# Designing a minibinder against a bacterial DUF3291 protein

The target was a bacterial protein containing a DUF3291 domain.

Target sequence: MTTPRYQVAQLAISLAREPLDHPLMQDFVAQLRPVNELADRSPGFVWRLQTDAGNATGVRGYDNPLILLNMSTWESVETLFDFVYRSEHVVPFRERRKWFLPVEGPPYVLWWVPAGHQPTVLEAKERLERLQREGPSPEAFDFRHRFPSPDQLTLPAAAQSPQKTDAA

Starting minibinder, 81 residues: MSLTEQVLQVVEGMDDDNQEAALDRMLQLYRQAKANGASRAEAYEALYVVMDFVDYERLDEYSDEVLDAIQEFVDAVLDDL

Computed backbone of the complex, before any changes:
């Protein structure tokens, strides 16, 4: 009998310099299909948010239409990190500058979901807002501040804390 | 200081005049950390923090030359890992 597992979800946002049909964005749009196909075959990939067009660019999550979002679920933080690190985030800084402006606050958030759960955009936005407001926590974190899967926490978090001298 | 903190400090001070020396310094810091037993995970963290800092804080501010030097550091460490 297998124990239920958790998967990690990621929402990432970008602020595009121009609408996606503007010539400036042409090279970015051209890379969406090959990058999404790479994700689809990457170790640990589970699911990604997409429309009938095969990508997430048509998904409206914010009032500002230049905010692009993407969302995916992965078997582990490590497999997600390996994909992100080796694929999308190795695009040279100068190429990213052509397409994007800096966002205010964190550009992405990670959180654990029950295996097979496909997060909604509303759920994901609430996690990103929590990370921005309160910093990293088990409910909303980033690659620098990782938290174990709930599967790996067979005991309450307080019981696993070494700071037992405080009332916490 | 951690490898991450040391490399980030170099990146924060980069400009057109020092970018070649800064690149050499970052590579030296990486090699020293590796020789002292830094893990693959520590190296990835340093890269991630640098990339995140540039994307959030400096992408529109740094010149092409500075961005290229930082990119060369990232690529060199990736190839080594």
């Amino acid at each position: 009998m297998t124990t239920p597992r958790y998967q990690v979800a990621q929402l990432a946002i970008s602020l595009a310099r121009e609408p996606l049909d503007h010539p400036l964005m042409q090279d970015f749009v051209a890379q969406l299909r090959p990058v999404n196909e790479l994700a689809d075959r990457s170790p640990g990939f589970v699911w990604r948010l997409q429309t009938d067009a095969g990508n997430a660019t048509g998904v409206r999550g914010y009032d500002n239409p230049l905010i692009l979002l993407n969302m995916s679920t992965w078997e582990s933080v490590e497999t997600l990190f390996d994909f992100v690190y080796r694929s999308e985030h190795v695009v040279p800084f100068r190429e990213r500058r052509k397409w994007f402006l800096p966002v205010e606050g964190p550009p992405y958030v990670l959180w654990w979901v029950p295996a097979g759960h496909q997060p909604t955009v509303l759920e994901a936005k609430e996690r990103l807002e929590r990370l921005q407001r309160e910093g990293p926590s088990p409910e909303a974190f980033d690659f620098r501040h990782r938290f174990p899967s709930p599967d790996q926490l067979t005991l309450p978090a307080a019981a696993q804390s070494p700071q037992k001298t405080d009332a916490a | 200081m951690s490898l991450t903190e040391q490399v980030l400090q170099v990146v924060e001070g980069m400009d057109d005049d020092n970018q070649e020396a800064a690149l050499d310094r970052m590579l030296q810091l990486y090699r020293q950390a590796k020789a002292n037993g830094a893990s693959r995970a520590e190296a990835y963290e340093a890269l991630y923090v640098v990339m995140d800092f540039v994307d959030y804080e400096r992408l529109d501010e740094y010149s092409d030359e500075v961005l290229d030097a930082i990119q060369e550091f990232v690529d060199a460490v990736l190839d080594d890992l």

The target's site combined a helical aromatic surface (Phe81, Tyr85, Phe93) with neighbouring loops. Its charged residues included Glu78, Asp82 and several arginines. All structures and binding outcomes here were predicted, with no affinity measurements to support them.

Each trial altered the reference, the best binder so far, beginning with the starting design.

## Trial 1: R40Q, M51Y, L59E

Binder Arg40 lay near the target's like-charged Arg86, Met51 touched target His89 and Phe93, and Leu59 touched target Phe93 and Arg97. Predicted affinity was essentially unchanged, and the reference stayed. In a shifted pose, Tyr51 reached target Phe81, Tyr85, Phe93 and Phe143, while Glu59 kept only a backbone hydrogen bond. Gains and losses may have cancelled.

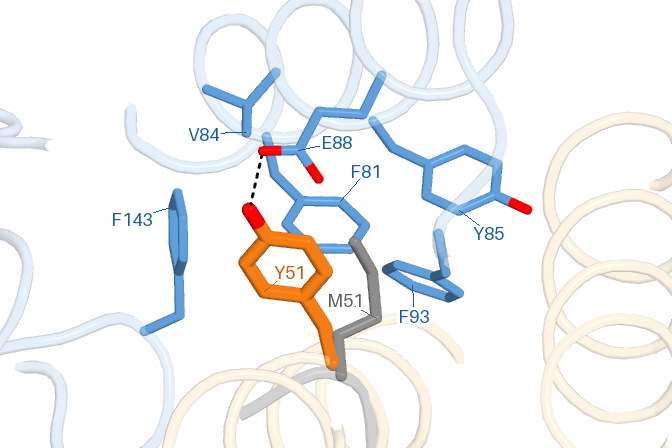
M51Y near target Phe81, Tyr85 and Phe93, with the old side chain overlaid in gray, the new in orange and the target in blue. Here and below, any dashes link polar atoms that lie close in one sampled model; the text follows the consensus of the predictions, so the two can differ.

## Trial 2: Y44R, Y48F, Y62I

In binder helix 3, Tyr44 contacted target Phe81 and Tyr85, and Tyr48 contacted target Phe81, Tyr108 and Phe143. Loop residue Tyr62 made a backbone hydrogen bond to target Arg97. The variant came out ahead in the prediction and became the reference. The binder shifted, forming salt bridges from Arg44 to target Asp82 and from Glu45 to target Arg146. Charge pairing plausibly helped, although no substitution was isolated.

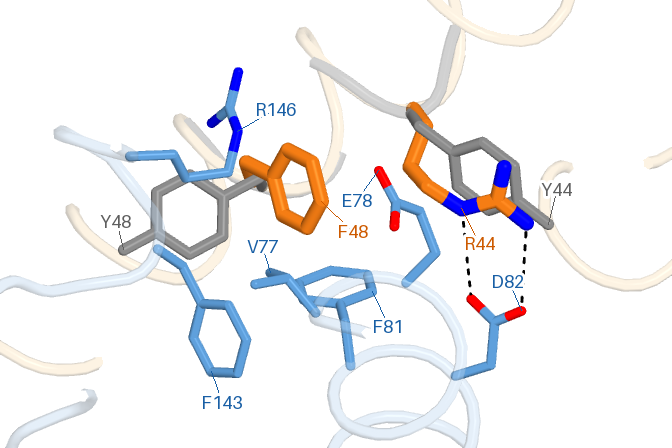
Y44R and Y48F near target Glu78, Phe81, Asp82 and Phe143.

## Trial 3: R58I, D68Y, D75E

Binder Arg58 touched target Pro102. In helix 4, Asp68 paired with target Arg94, and Asp75 hydrogen-bonded to target Ser87. Predicted affinity decreased. Ile58 had no stable partner, Tyr68 lacked the salt bridge, and Glu75 moved to target Tyr85. Lost polar interactions probably outweighed the new packing.

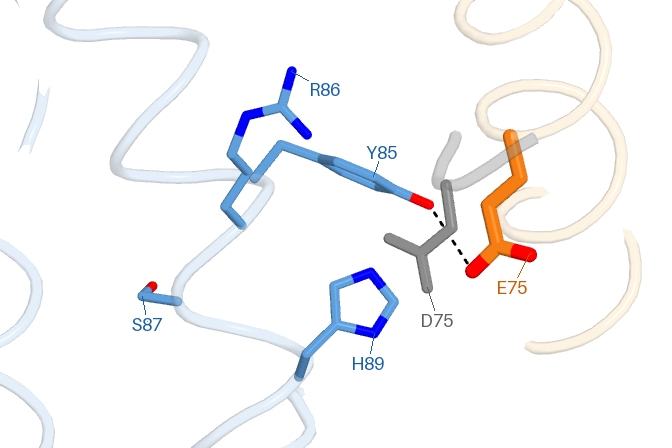
D75E near target Tyr85 and Ser87.

## Trial 4: D55E, D68P

Binder Asp55 hydrogen-bonded to target Tyr85, while Asp68 paired with target Arg94. The model made this variant less likely to bind. The longer Glu55 reached target Arg96 but also approached negative Glu88. Pro68 gave up the salt bridge and may have strained its helix.

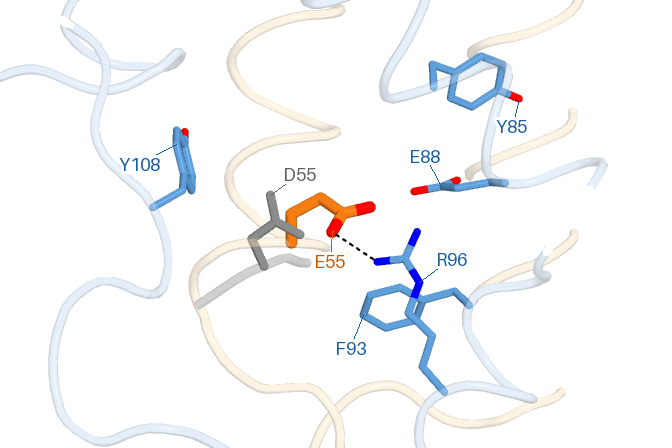
D55E near target Tyr85, Glu88 and Arg96.

## Trial 5: F48D, D75W

Binder Phe48 nestled against target Val77, Phe81, Phe143 and Arg146, and Asp75 bonded to target Ser87. Predicted affinity was lower. In the altered pose, Asp48 touched only target Arg144, and Trp75 lay against target His89 and Pro92. A carboxylate probably suited the hydrophobic patch poorly, though either substitution could have hurt.

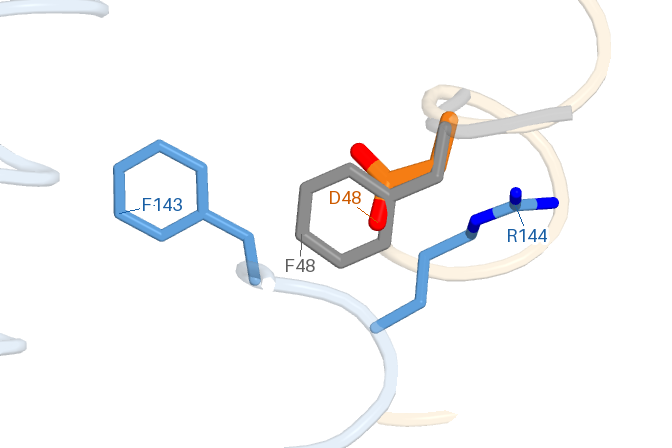
F48D near target Phe143 and Arg144.

## Trial 6: V49W, D79E

Binder Val49 rested against target Arg144, and Asp79 paired with target Arg86. The prediction was about level, so the reference stood. Both replacements kept their partners, suggesting room for larger side chains without obvious benefit.

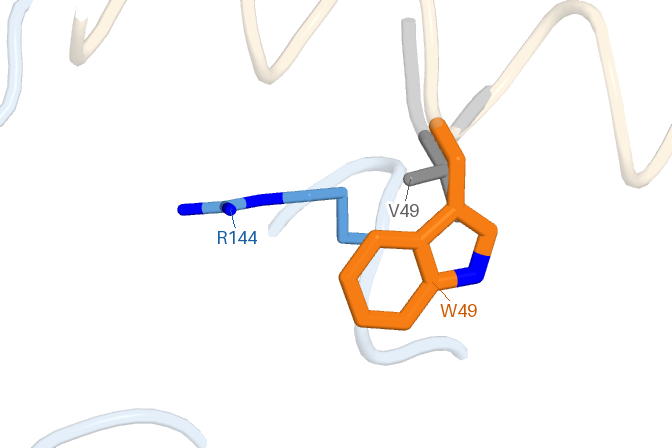
V49W beside target Arg144.

## Trial 7: F48Y

This substitution restored a hydroxyl to binder Phe48, the ring against target Val77, Phe81, Phe143 and Arg146. Predicted affinity increased, giving a new reference. Tyr48 kept the last three partners, and binder Leu78 gained contact with target Asp82. The hydroxyl may have suited the patch's polar edge, but no new hydrogen bond explained the gain.

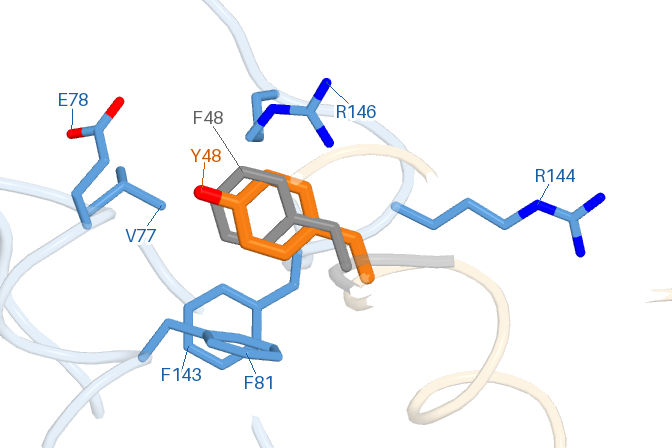
F48Y near target Phe81, Phe143 and Arg146.

## Trial 8: Q32S, A35D, I62G

Gln32 and Ala35, in binder helix 2, had no lasting target contacts, while Ile62 made the backbone bond to target Arg97. The variant came out far behind in the prediction. Gly62 kept that bond, but binder Asp55 lost target Tyr85. Glycine may have loosened the loop, or serine and aspartate may have weakened helix 2.

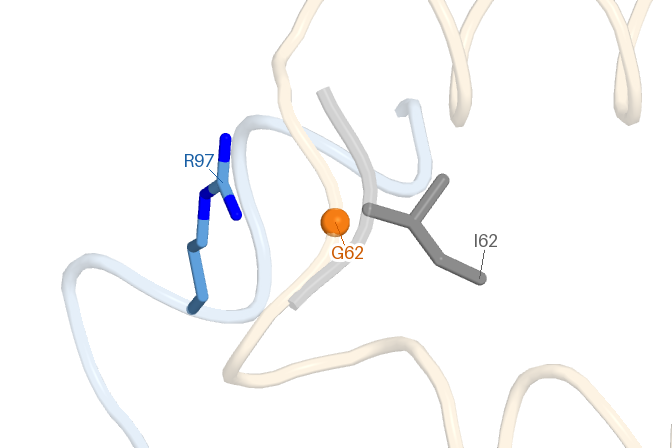
I62G beside target Arg97.

## Trial 9: Y56W

Tyr56, in binder helix 3, lay against target Pro106 and Pro107. With tryptophan, predicted affinity was lower. Both proline contacts survived, but neighbouring Asp55 lost its hydrogen bond to target Tyr85. The larger ring perhaps disturbed the surrounding fit.

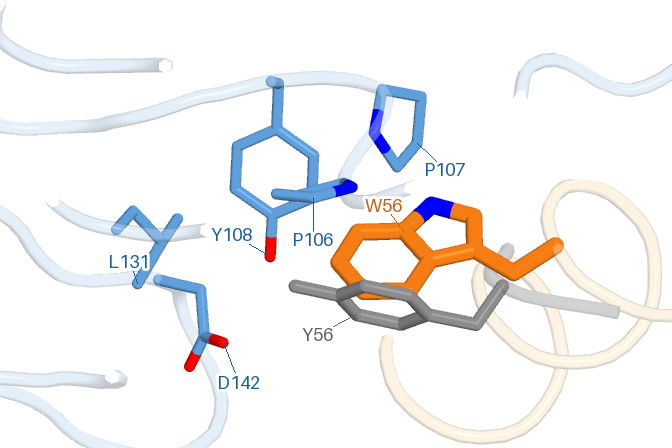
Y56W near target Pro106, Pro107 and Tyr108.

## Trial 10: D55L, D64W, L78Q

Binder Asp55 bonded to target Tyr85, Asp64 paired with target Arg94 and Arg97, and Leu78 touched target Phe81, Asp82 and Arg86. These substitutions decreased predicted affinity. The pose moved, bringing Gln78 to target Tyr85 and His89. Leu55 and Trp64 lay against arginines without balancing their charge, probably a poor exchange.

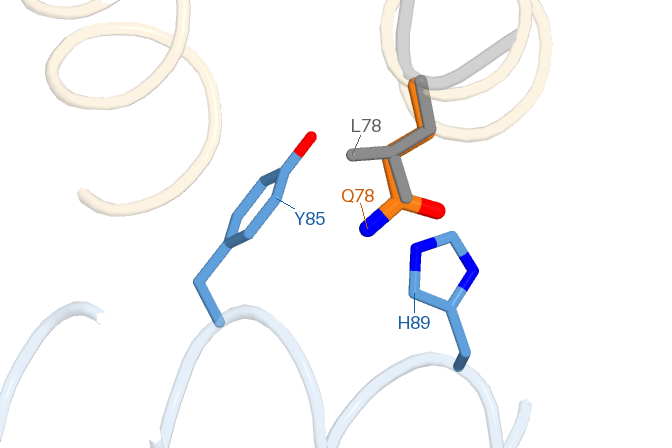
L78Q near target Tyr85 and His89.

## Trial 11: R44Y, Y56W

Binder Arg44 touched target Glu78 and paired with Asp82, while Tyr56 covered the target's two prolines. Predicted affinity was much lower. Tyr44 offered packing and a hydrogen bond to target Asp82 in place of the salt bridge. The drop exceeded that for Y56W alone, suggesting that the positive charge mattered.

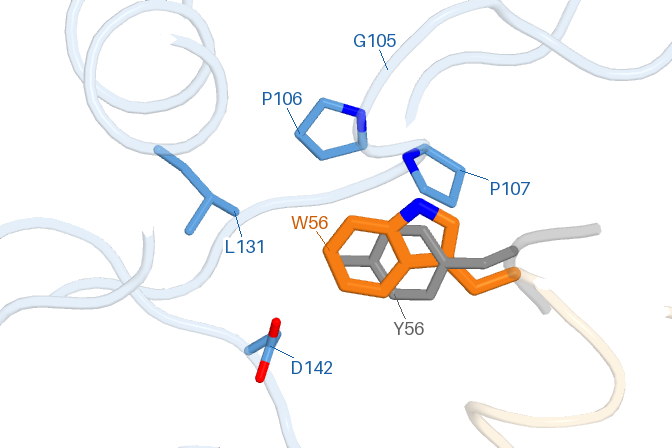
Y56W near target Gly105, Pro106 and Pro107.

## Trial 12: A38V, Y56W

Binder loop residue Ala38 had no regular target partner, whereas Tyr56 met target Pro106 and Pro107. By the model, the variant was far less likely to bind. The binder shifted, and Trp56 lost steady contact. Val38 also had none, so it presumably worsened the tryptophan's effect indirectly, perhaps through loop geometry.

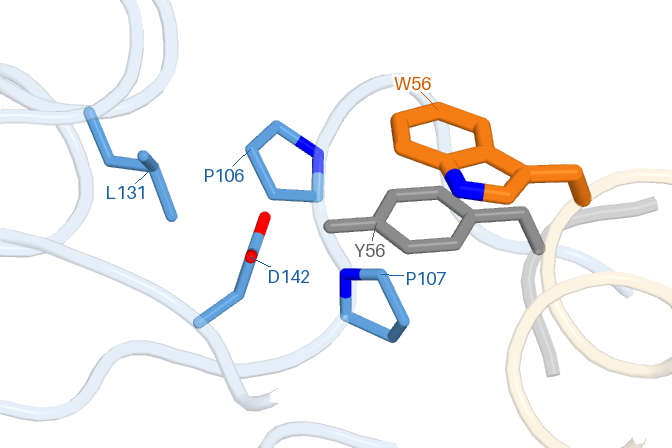
Y56W with target Pro106, Pro107 and Leu131.

## Trial 13: E45D, M51F

Binder Glu45 paired with target Arg146, and Met51 fitted among target Phe81, Tyr85 and Phe93. This design came out behind in the prediction. Asp45 kept the salt bridge, but Phe51 traded target Tyr85 for Val84 as the pose changed. A rigid ring may have fitted less readily than methionine, or the shorter acid may have tugged the helix.

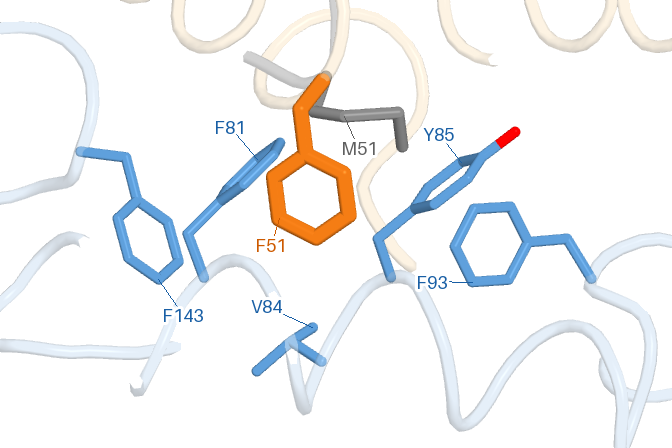
M51F among target Phe81, Val84, Tyr85 and Phe93.

## Trial 14: Y56V

Valine replaced the binder ring lying on target Pro106 and Pro107. Predicted affinity decreased. Val56 touched target Pro107 and Tyr108 in a displaced pose. Since both larger and smaller residues fell behind, tyrosine seemed well sized for this surface.

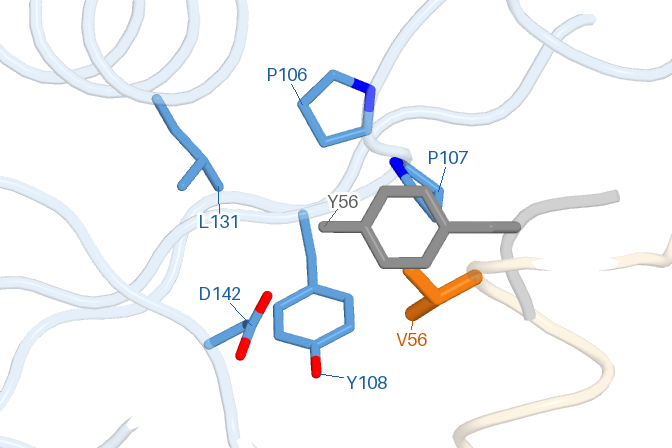
Y56V near target Pro106, Pro107 and Tyr108.

## Trial 15: Y48A, D60Q, V74W

Binder Tyr48 contacted target Phe81, Phe143 and Arg146, Asp60 touched target Pro102, and Val74 grazed target Tyr85. Predicted affinity decreased sharply. The binder moved, with Gln60 hydrogen-bonding to target Arg17 and Phe100, and Trp74 reaching target Tyr85 and Phe93. Ala48 made only glancing contact, and the additions apparently could not replace its ring.

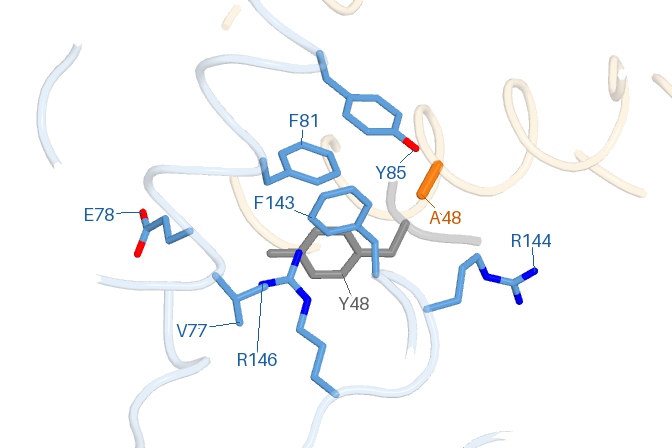
Y48A near target Phe81, Phe143 and Arg146.

## Trial 16: A43V, I62Y

Ala43, in binder helix 3, had no persistent target contact, and Ile62 made the backbone bond to target Arg97. Predicted affinity was higher, and this became the reference. Neither position changed partners, but binder Asp55 gained a salt bridge to target Arg96, and Leu59 reached target Phe93. Either substitution may have adjusted packing within the binder.

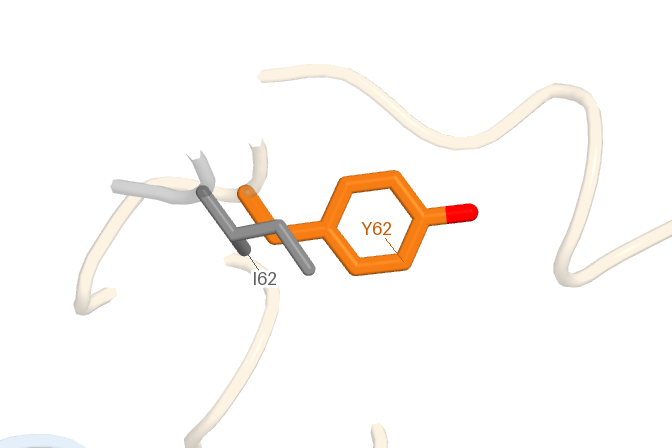
I62Y, with no target residue near enough to draw.

## Trial 17: E45N, D75L

Binder Glu45 paired with target Arg146, and Asp75 hydrogen-bonded to the side chain and backbone of target Ser87. The prediction put this variant far behind. Asn45 kept only a hydrogen bond to Arg146, while Leu75 touched target His89 instead of Ser87. Removing both carboxylates probably weakened the hold of both helices.

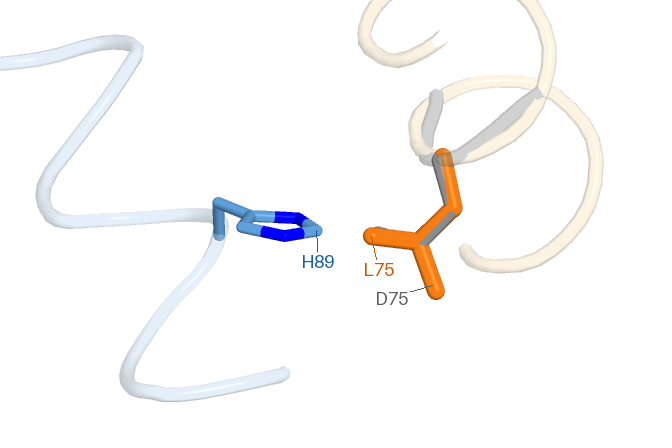
D75L beside target His89.

## What the predictions favored

The best design came from trial 16, with predicted affinity far above the start and a confidently modelled interface. Because positions 48 and 62 returned to tyrosine, its only net substitutions were A43V and Y44R.

Final sequence: MSLTEQVLQVVEGMDDDNQEAALDRMLQLYRQAKANGASRAEVREALYVVMDFVDYERLDEYSDEVLDAIQEFVDAVLDDL

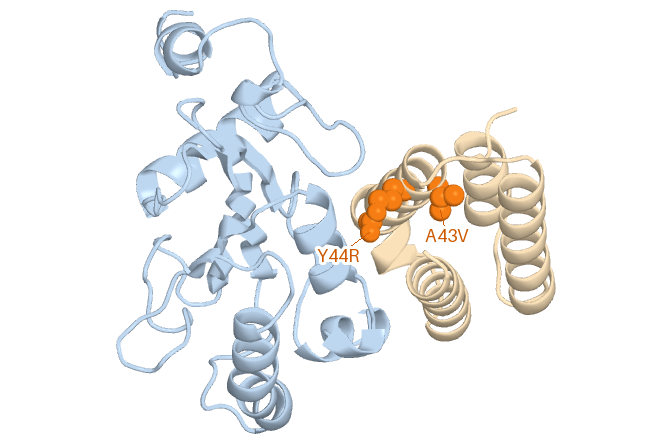
The final complex, with the target pale blue, the binder pale orange, and the A43V and Y44R side chains as orange spheres.

On binder helix 3, the predictions favored Tyr48 and flexible Met51 against the target's aromatics, Tyr56 against its prolines, and positive Arg44 opposite its Asp82. Around these, they favored acidic binder residues: Glu45 for target Arg146, Asp55 for target Tyr85 and Arg96, Asp64 and Asp68 for target Arg97 and Arg94, and Asp75 for target Ser87.

The changes to avoid, by the model, were resizing Tyr56 and, judging from combined substitutions, removing the ring at 48, neutralizing those acids, or putting glycine at 62 or proline at 68. Added bulk did not make up for lost salt bridges and hydrogen bonds.